# A nanobody interface on a CENP-V/GFA domain

A helical methionine, with an aspartate on one side and a phenylalanine on the other, marks this site on a CENP-V/GFA domain-containing protein from leotiomyceta. All three CDR loops of the starting nanobody meet it. None of these binders has been made or assayed, so every structure and binding effect is a prediction.

Target sequence: MSSGSCWCGNIKYEFDGDSKHVILCHCLTCQKISGATNTANIPVARDKLTVTSGSPKSHTEKHEDGFNLTKFFCGDCGTTLYKQADADMFATVSLVQAGTLDGPAKDKISQPSAELNVKVRQPWLAEVGAAAQKQGFV

Starting nanobody: QWQLVESGGGLVQAGGSLRLSCTASGFTLSDRVNGWYRQTAGNEREWVAFIYPRGTTKYADSVKGRFTISRDNAKNTVYLQMNSLKPEDTAVYYCATLSVLEDFRLSWGQGTPVTVSS

Numbering is sequential along each chain and follows no antibody scheme. The binder reaches target Met89 with Val33 in CDR1, Tyr52 in CDR2, and Val100 and Phe104 in CDR3. CDR2 also hydrogen bonds to target Asp88. Each mutant is built on the best design so far and compared with it.

## CDR3 and CDR1 at the strands and helix

Leu101→Phe/Arg105→Trp is predicted to impair binding severely. In the starting binder, Leu101 lies against target Pro43, Val44 and Val93, while Arg105 hydrogen bonds to the target backbone at Ser113 and Ala130. Bulky rings may suit neither setting, but the mutant has no reliable modelled placement to show this.

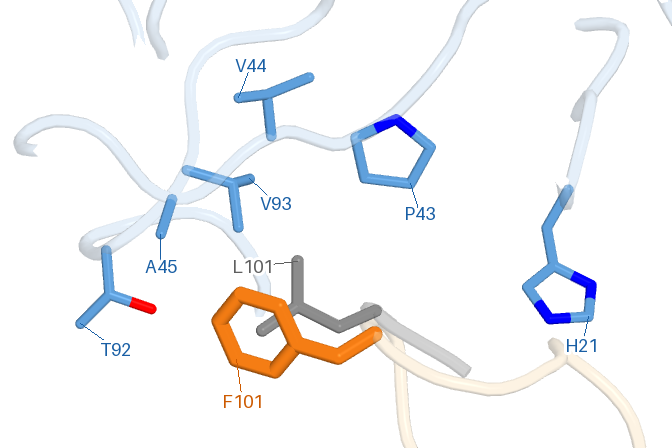
Leu101→Phe, with the old side chain gray, the new one orange, and target residues including Pro43, Val44 and Val93 blue. Here and below, any dashes link polar atoms that lie close in one sampled model; some don't hold up in repeat predictions, and the text doesn't count them.

With Val33→Lys/Leu101→Phe, predicted binding is greatly reduced. Lysine puts a charge where valine touched the nonpolar target Met89, and no dependable complex emerges. Phe101 is shared with the previous mutant, which makes it suspect without isolating its effect.

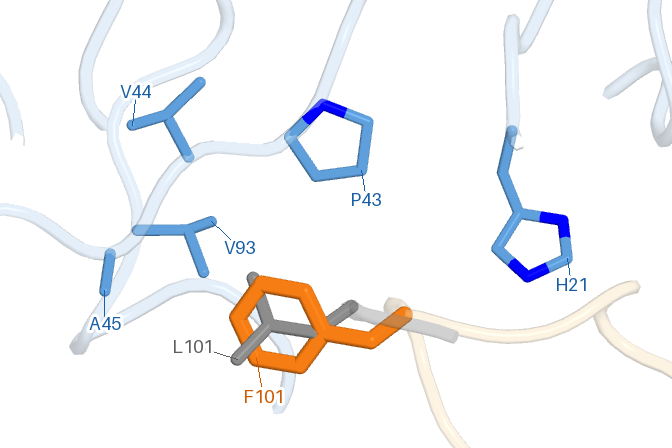
Leu101→Phe beside target His21, Pro43, Val44 and Val93.

## The CDR2 turn at target Asp88

Thr56→Pro/Asp103→Ile is predicted to impair binding sharply. Binder Thr56 bonds to target Asp88 through both backbone and side chain, and binder Asp103 makes a backbone hydrogen bond to target Ser113. Proline has neither an amide hydrogen nor a hydroxyl, a plausible cost, although the new arrangement is uncertain.

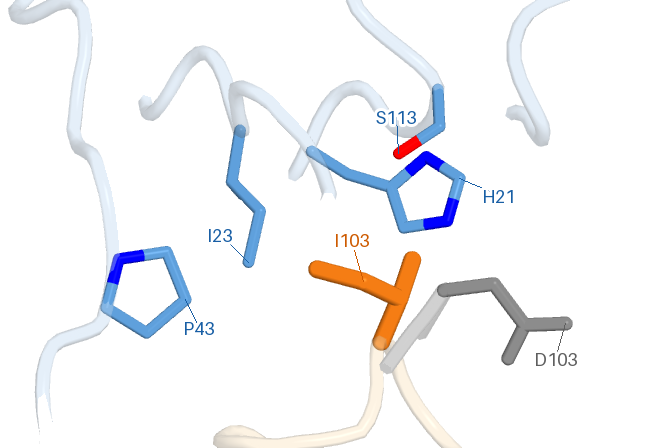
Asp103→Ile near target His21, Ile23 and Ser113.

For Pro53→Arg/Thr56→Ser, predicted binding is much reduced. Both original residues rest against target Asp88. Serine keeps a hydroxyl but lacks threonine's methyl, and arginine gives up the rigidity of proline. The turn may loosen, but the binder cannot be placed well enough to tell.

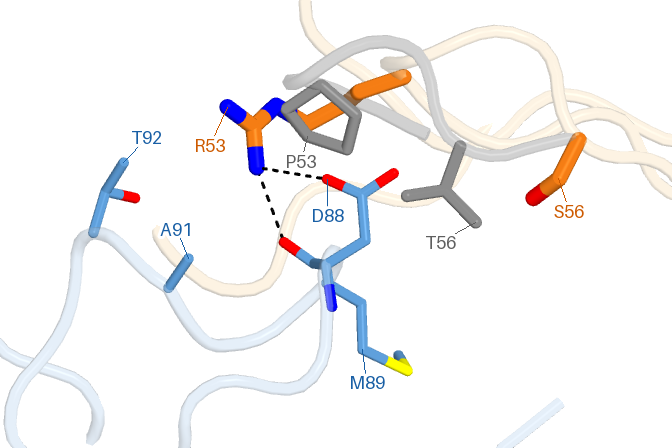
Pro53→Arg/Thr56→Ser with target Asp88, Met89 and Ala91.

## The hydrophobic patch and its rim

Glu102→Thr/Phe104→Leu is predicted to impair binding. Threonine trades a salt bridge with target Lys20 for a backbone hydrogen bond to target His21. Leucine still touches target Ile23 and Ala114 and gains a backbone bond to Lys134, but it loses the ring's contacts with target Met89, Phe90, Leu116 and Phe137. It seems too small to span this patch, though the lost charge may also matter.

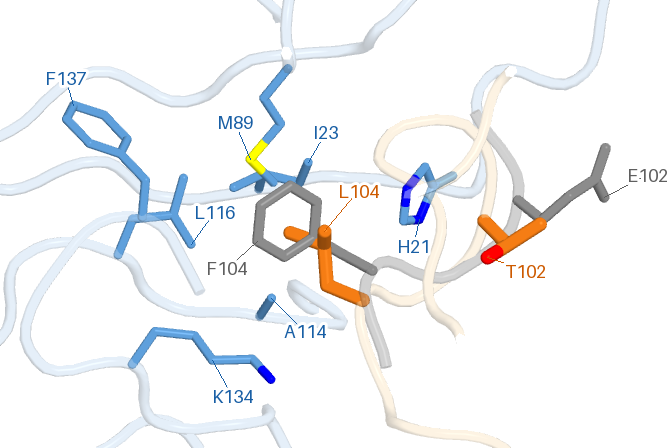
Glu102→Thr/Phe104→Leu among target His21, Ile23, Ala114 and Lys134.

Glu102→Ser/Leu106→Trp is predicted to improve binding. Serine gives up the salt bridge and only grazes target His21 and Ile23. Where leucine hardly reached target Lys134, tryptophan settles against target Val138. Binder Asp103 gains contact with target His21, and binder Phe104 a backbone bond to target Lys134, while binder Val100 and Leu101 lose their backbone bonds to His21. The added packing may outweigh the losses, but neither mutation can be credited alone. Both are carried forward.

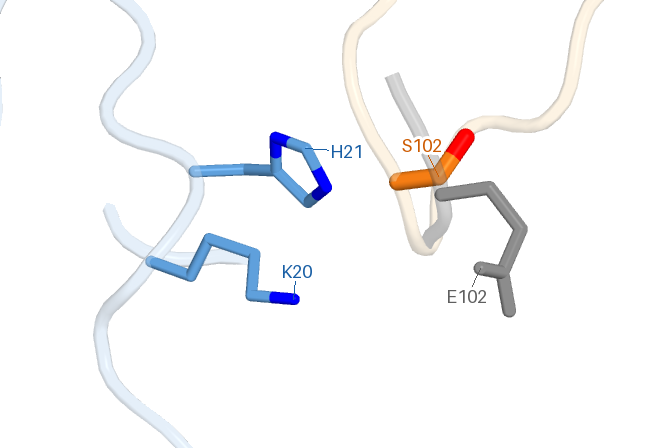
Glu102→Ser beside target Lys20 and His21.

## Polar contacts on the flanks

With Pro53→Arg/Arg105→Phe, predicted binding is steeply reduced. In the best design so far, Pro53 touches target Met89, and Arg105 bonds to the target backbone at Ser113 and Ala130 while resting on Ala132. A phenyl ring cannot donate those bonds. With no trustworthy model of the mutant, either mutation could be responsible.

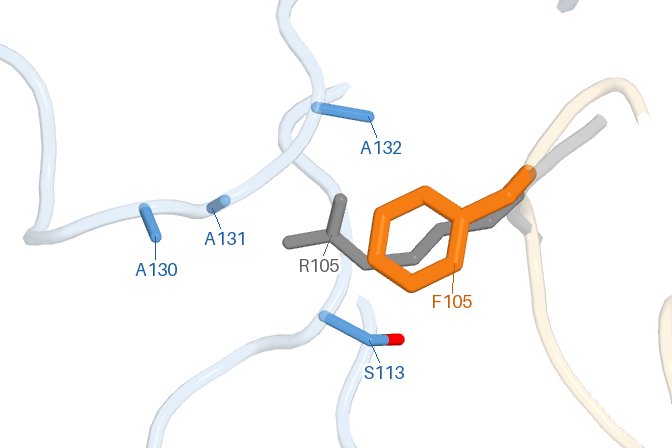
Arg105→Phe near target Ser113, Ala130 and Ala132.

Val33→Ile/Asp103→Ile is predicted to impair binding greatly. Ile33 keeps target Met89 but loses the contact valine had gained with target Val138. Ile103 merely brushes target His21 and Ser113, where aspartate packed and bonded. Binder Arg105 also releases Ser113, and binder Phe104 loses target Phe90 and Lys134, suggesting a wider shift of CDR3 that new contacts elsewhere do not repay.

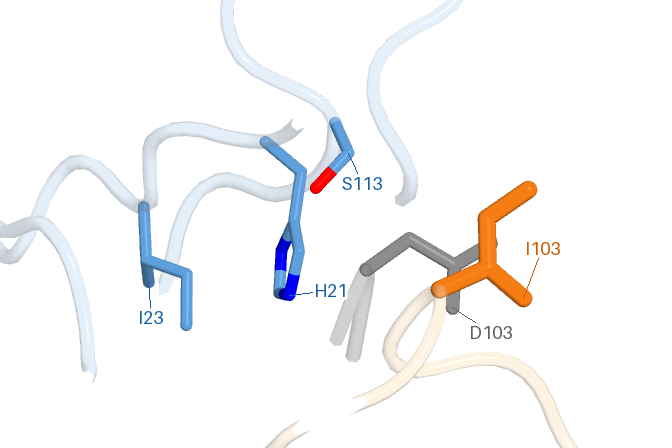
Asp103→Ile with target His21, Ile23 and Ser113.

For Gly55→Lys/Trp106→Val, predicted binding is strongly reduced. Lysine loses glycine's backbone bond to target Asp88, perhaps because the turn needs a shape that glycine adopts more easily. Valine falls short of target Val138, and binder Arg105 loses its bonds to the target backbone. Both loops are disturbed, so the cost cannot be divided between them.

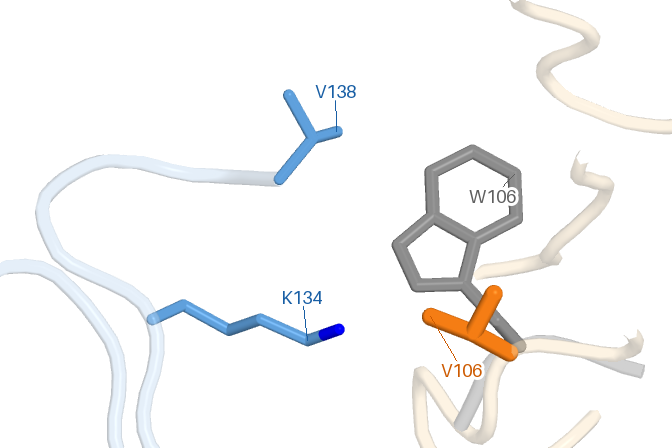
Trp106→Val near target Lys134 and Val138.

## CDR3 around target Met89 and Phe90

With Ser102→Glu/Phe104→Tyr, predicted binding is improved. Glutamate restores the salt bridge to target Lys20. Tyrosine keeps the ring's contacts with target Ile23, Met89, Phe90 and Leu116 and adds packing against Ala114, Lys134 and Phe137. The backbone bond to target Lys134 gives way to a hydrogen bond with the backbone of target Phe137, so a ring with a polar tip appears well suited here.

Binder Val100 also regains target His21 and Pro43 and touches Val93, although binder Trp106 comes away from target Val138. The two mutations share the credit, and both enter the best design so far.

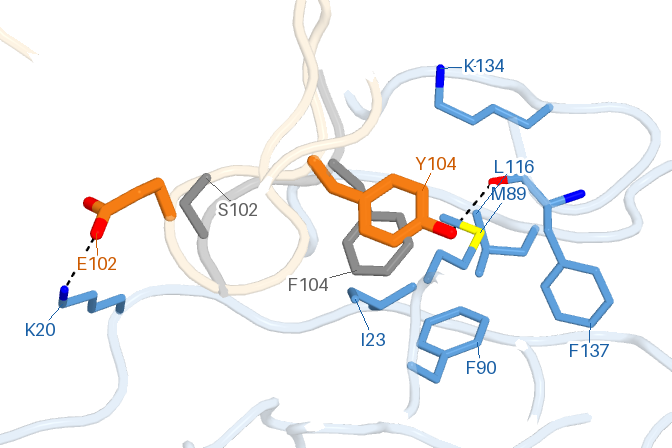
Ser102→Glu/Phe104→Tyr among target Lys20, Met89, Phe90 and Phe137.

Tyr52→Trp/Val100→Ala is predicted to impair binding. Tryptophan retains target Asp88 and Met89 and adds Val138. Alanine keeps target Met89 and Phe90 but loses Pro43, Val93 and the backbone bond to His21. The binder's Glu102 salt bridge also disappears. A less firmly seated CDR3 may cost more than the larger ring gains.

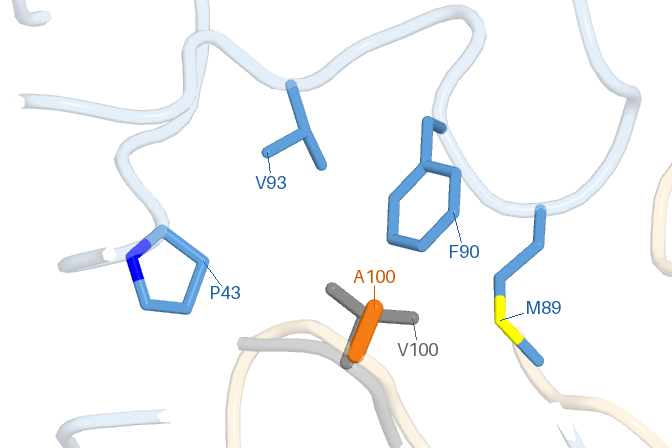
Val100→Ala beside target Pro43, Met89, Phe90 and Val93.

For Pro53→His/Tyr104→Ser, predicted binding is severely reduced. Histidine exchanges contact with target Met89 for a backbone bond to target Asp88. Serine makes a backbone bond to target Lys134 but replaces none of tyrosine's packing. The uncovered hydrophobic patch is a likely cause, though losing proline may contribute.

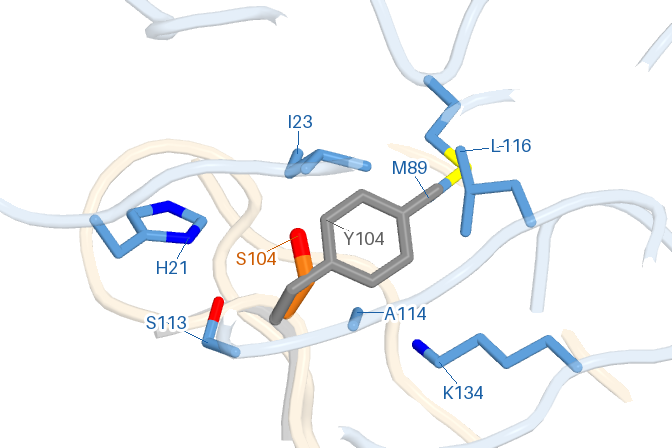
Tyr104→Ser with target Ile23, Met89, Leu116 and Lys134.

Val100→Asn/Tyr104→Val is predicted to impair binding heavily. The original side chains both lie against target Met89 and Phe90. Making one polar and shrinking the other probably undermines the nonpolar centre of the interface, but no convincing bound structure is available to confirm it.

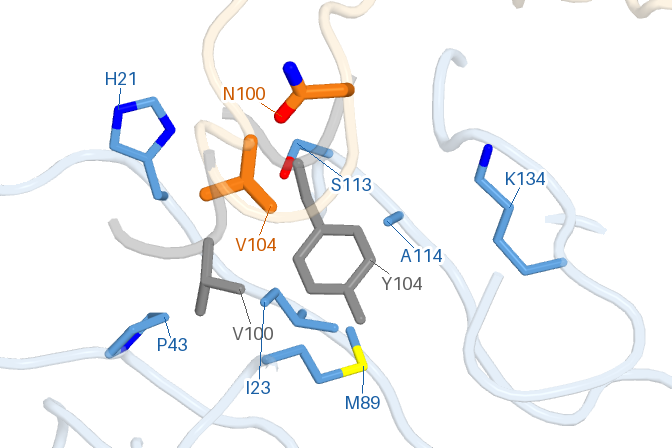
Val100→Asn/Tyr104→Val among target Ile23, Pro43, Met89 and Ala114.

With Val100→Ile/Tyr104→Phe, predicted binding is reduced. Isoleucine preserves valine's contacts except target Val93. Phenylalanine covers most of the patch but neither touches nor bonds to target Phe137, and binder Glu102 loses target Lys20. This fits a useful role for the tyrosine hydroxyl without isolating it.

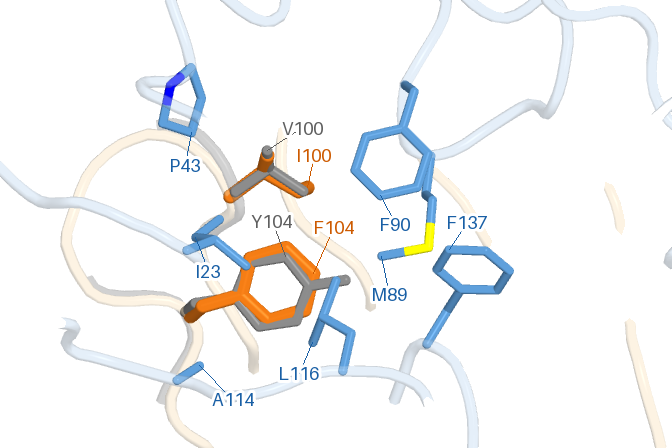
Val100→Ile/Tyr104→Phe near target Pro43, Met89, Phe90 and Phe137.

Val100→Trp/Arg105→Val is predicted to impair binding by a wide margin. Tryptophan extends valine's packing to target Ile23, Leu95 and Leu116, and bonds to the backbone of target Met89 instead of to His21. Val105, however, has no lasting contact to replace arginine's bonds. Binder Tyr104 also loses target Phe90, and the salt bridge breaks. Extra contact at one position apparently cannot offset losses along the loop.

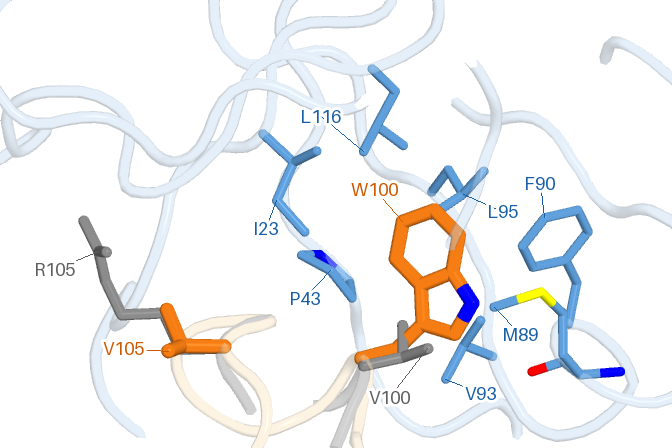
Val100→Trp/Arg105→Val with target Ile23, Met89, Phe90 and Leu116.

## The whole interface

The best design overall differs from the start by Phe104→Tyr/Leu106→Trp, with position 102 back at glutamate. Its predicted binding is improved over the start, and its interface is modelled with confidence.

Final nanobody: QWQLVESGGGLVQAGGSLRLSCTASGFTLSDRVNGWYRQTAGNEREWVAFIYPRGTTKYADSVKGRFTISRDNAKNTVYLQMNSLKPEDTAVYYCATLSVLEDYRWSWGQGTPVTVSS

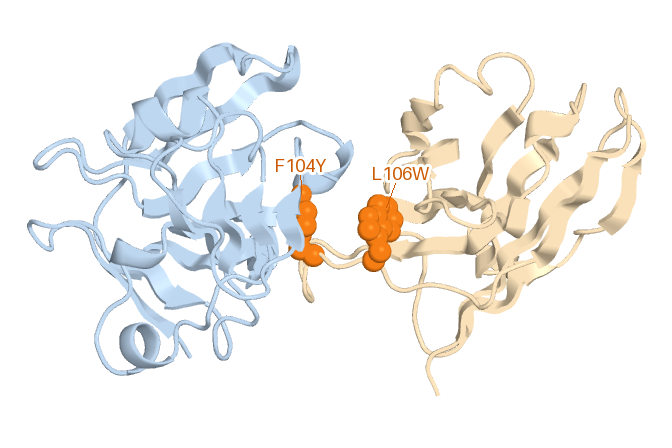
The final complex, with the target pale blue, the binder pale orange and the side chains that differ from the start as orange spheres.

Because the mutations come in pairs, preferences at single positions are inferences. The predictions favor an aromatic ring at binder position 104, preferably tyrosine, spanning the target patch around Met89 and Phe90 and bonding to the Phe137 backbone. Beside it, they favor the binder's medium aliphatic Val100 and Leu101 against target Pro43 and Val93, and its Val33 against target Met89.

Around this centre, they favor the binder's Pro53, Gly55 and Thr56 in the turn at target Asp88, its Asp103 at target Ser113, and its Arg105 as a donor to the target backbone. Binder Glu102 pairs with target Lys20, although one mutant gains predicted binding without it. Binder Trp106 arrives with that gain, but the final contacts do not explain its value.

The predictions argue against shrinking binder residue 104, changing the size or polarity of 100, placing a ring at 101, making 103 or 105 hydrophobic, or reshaping the CDR2 turn.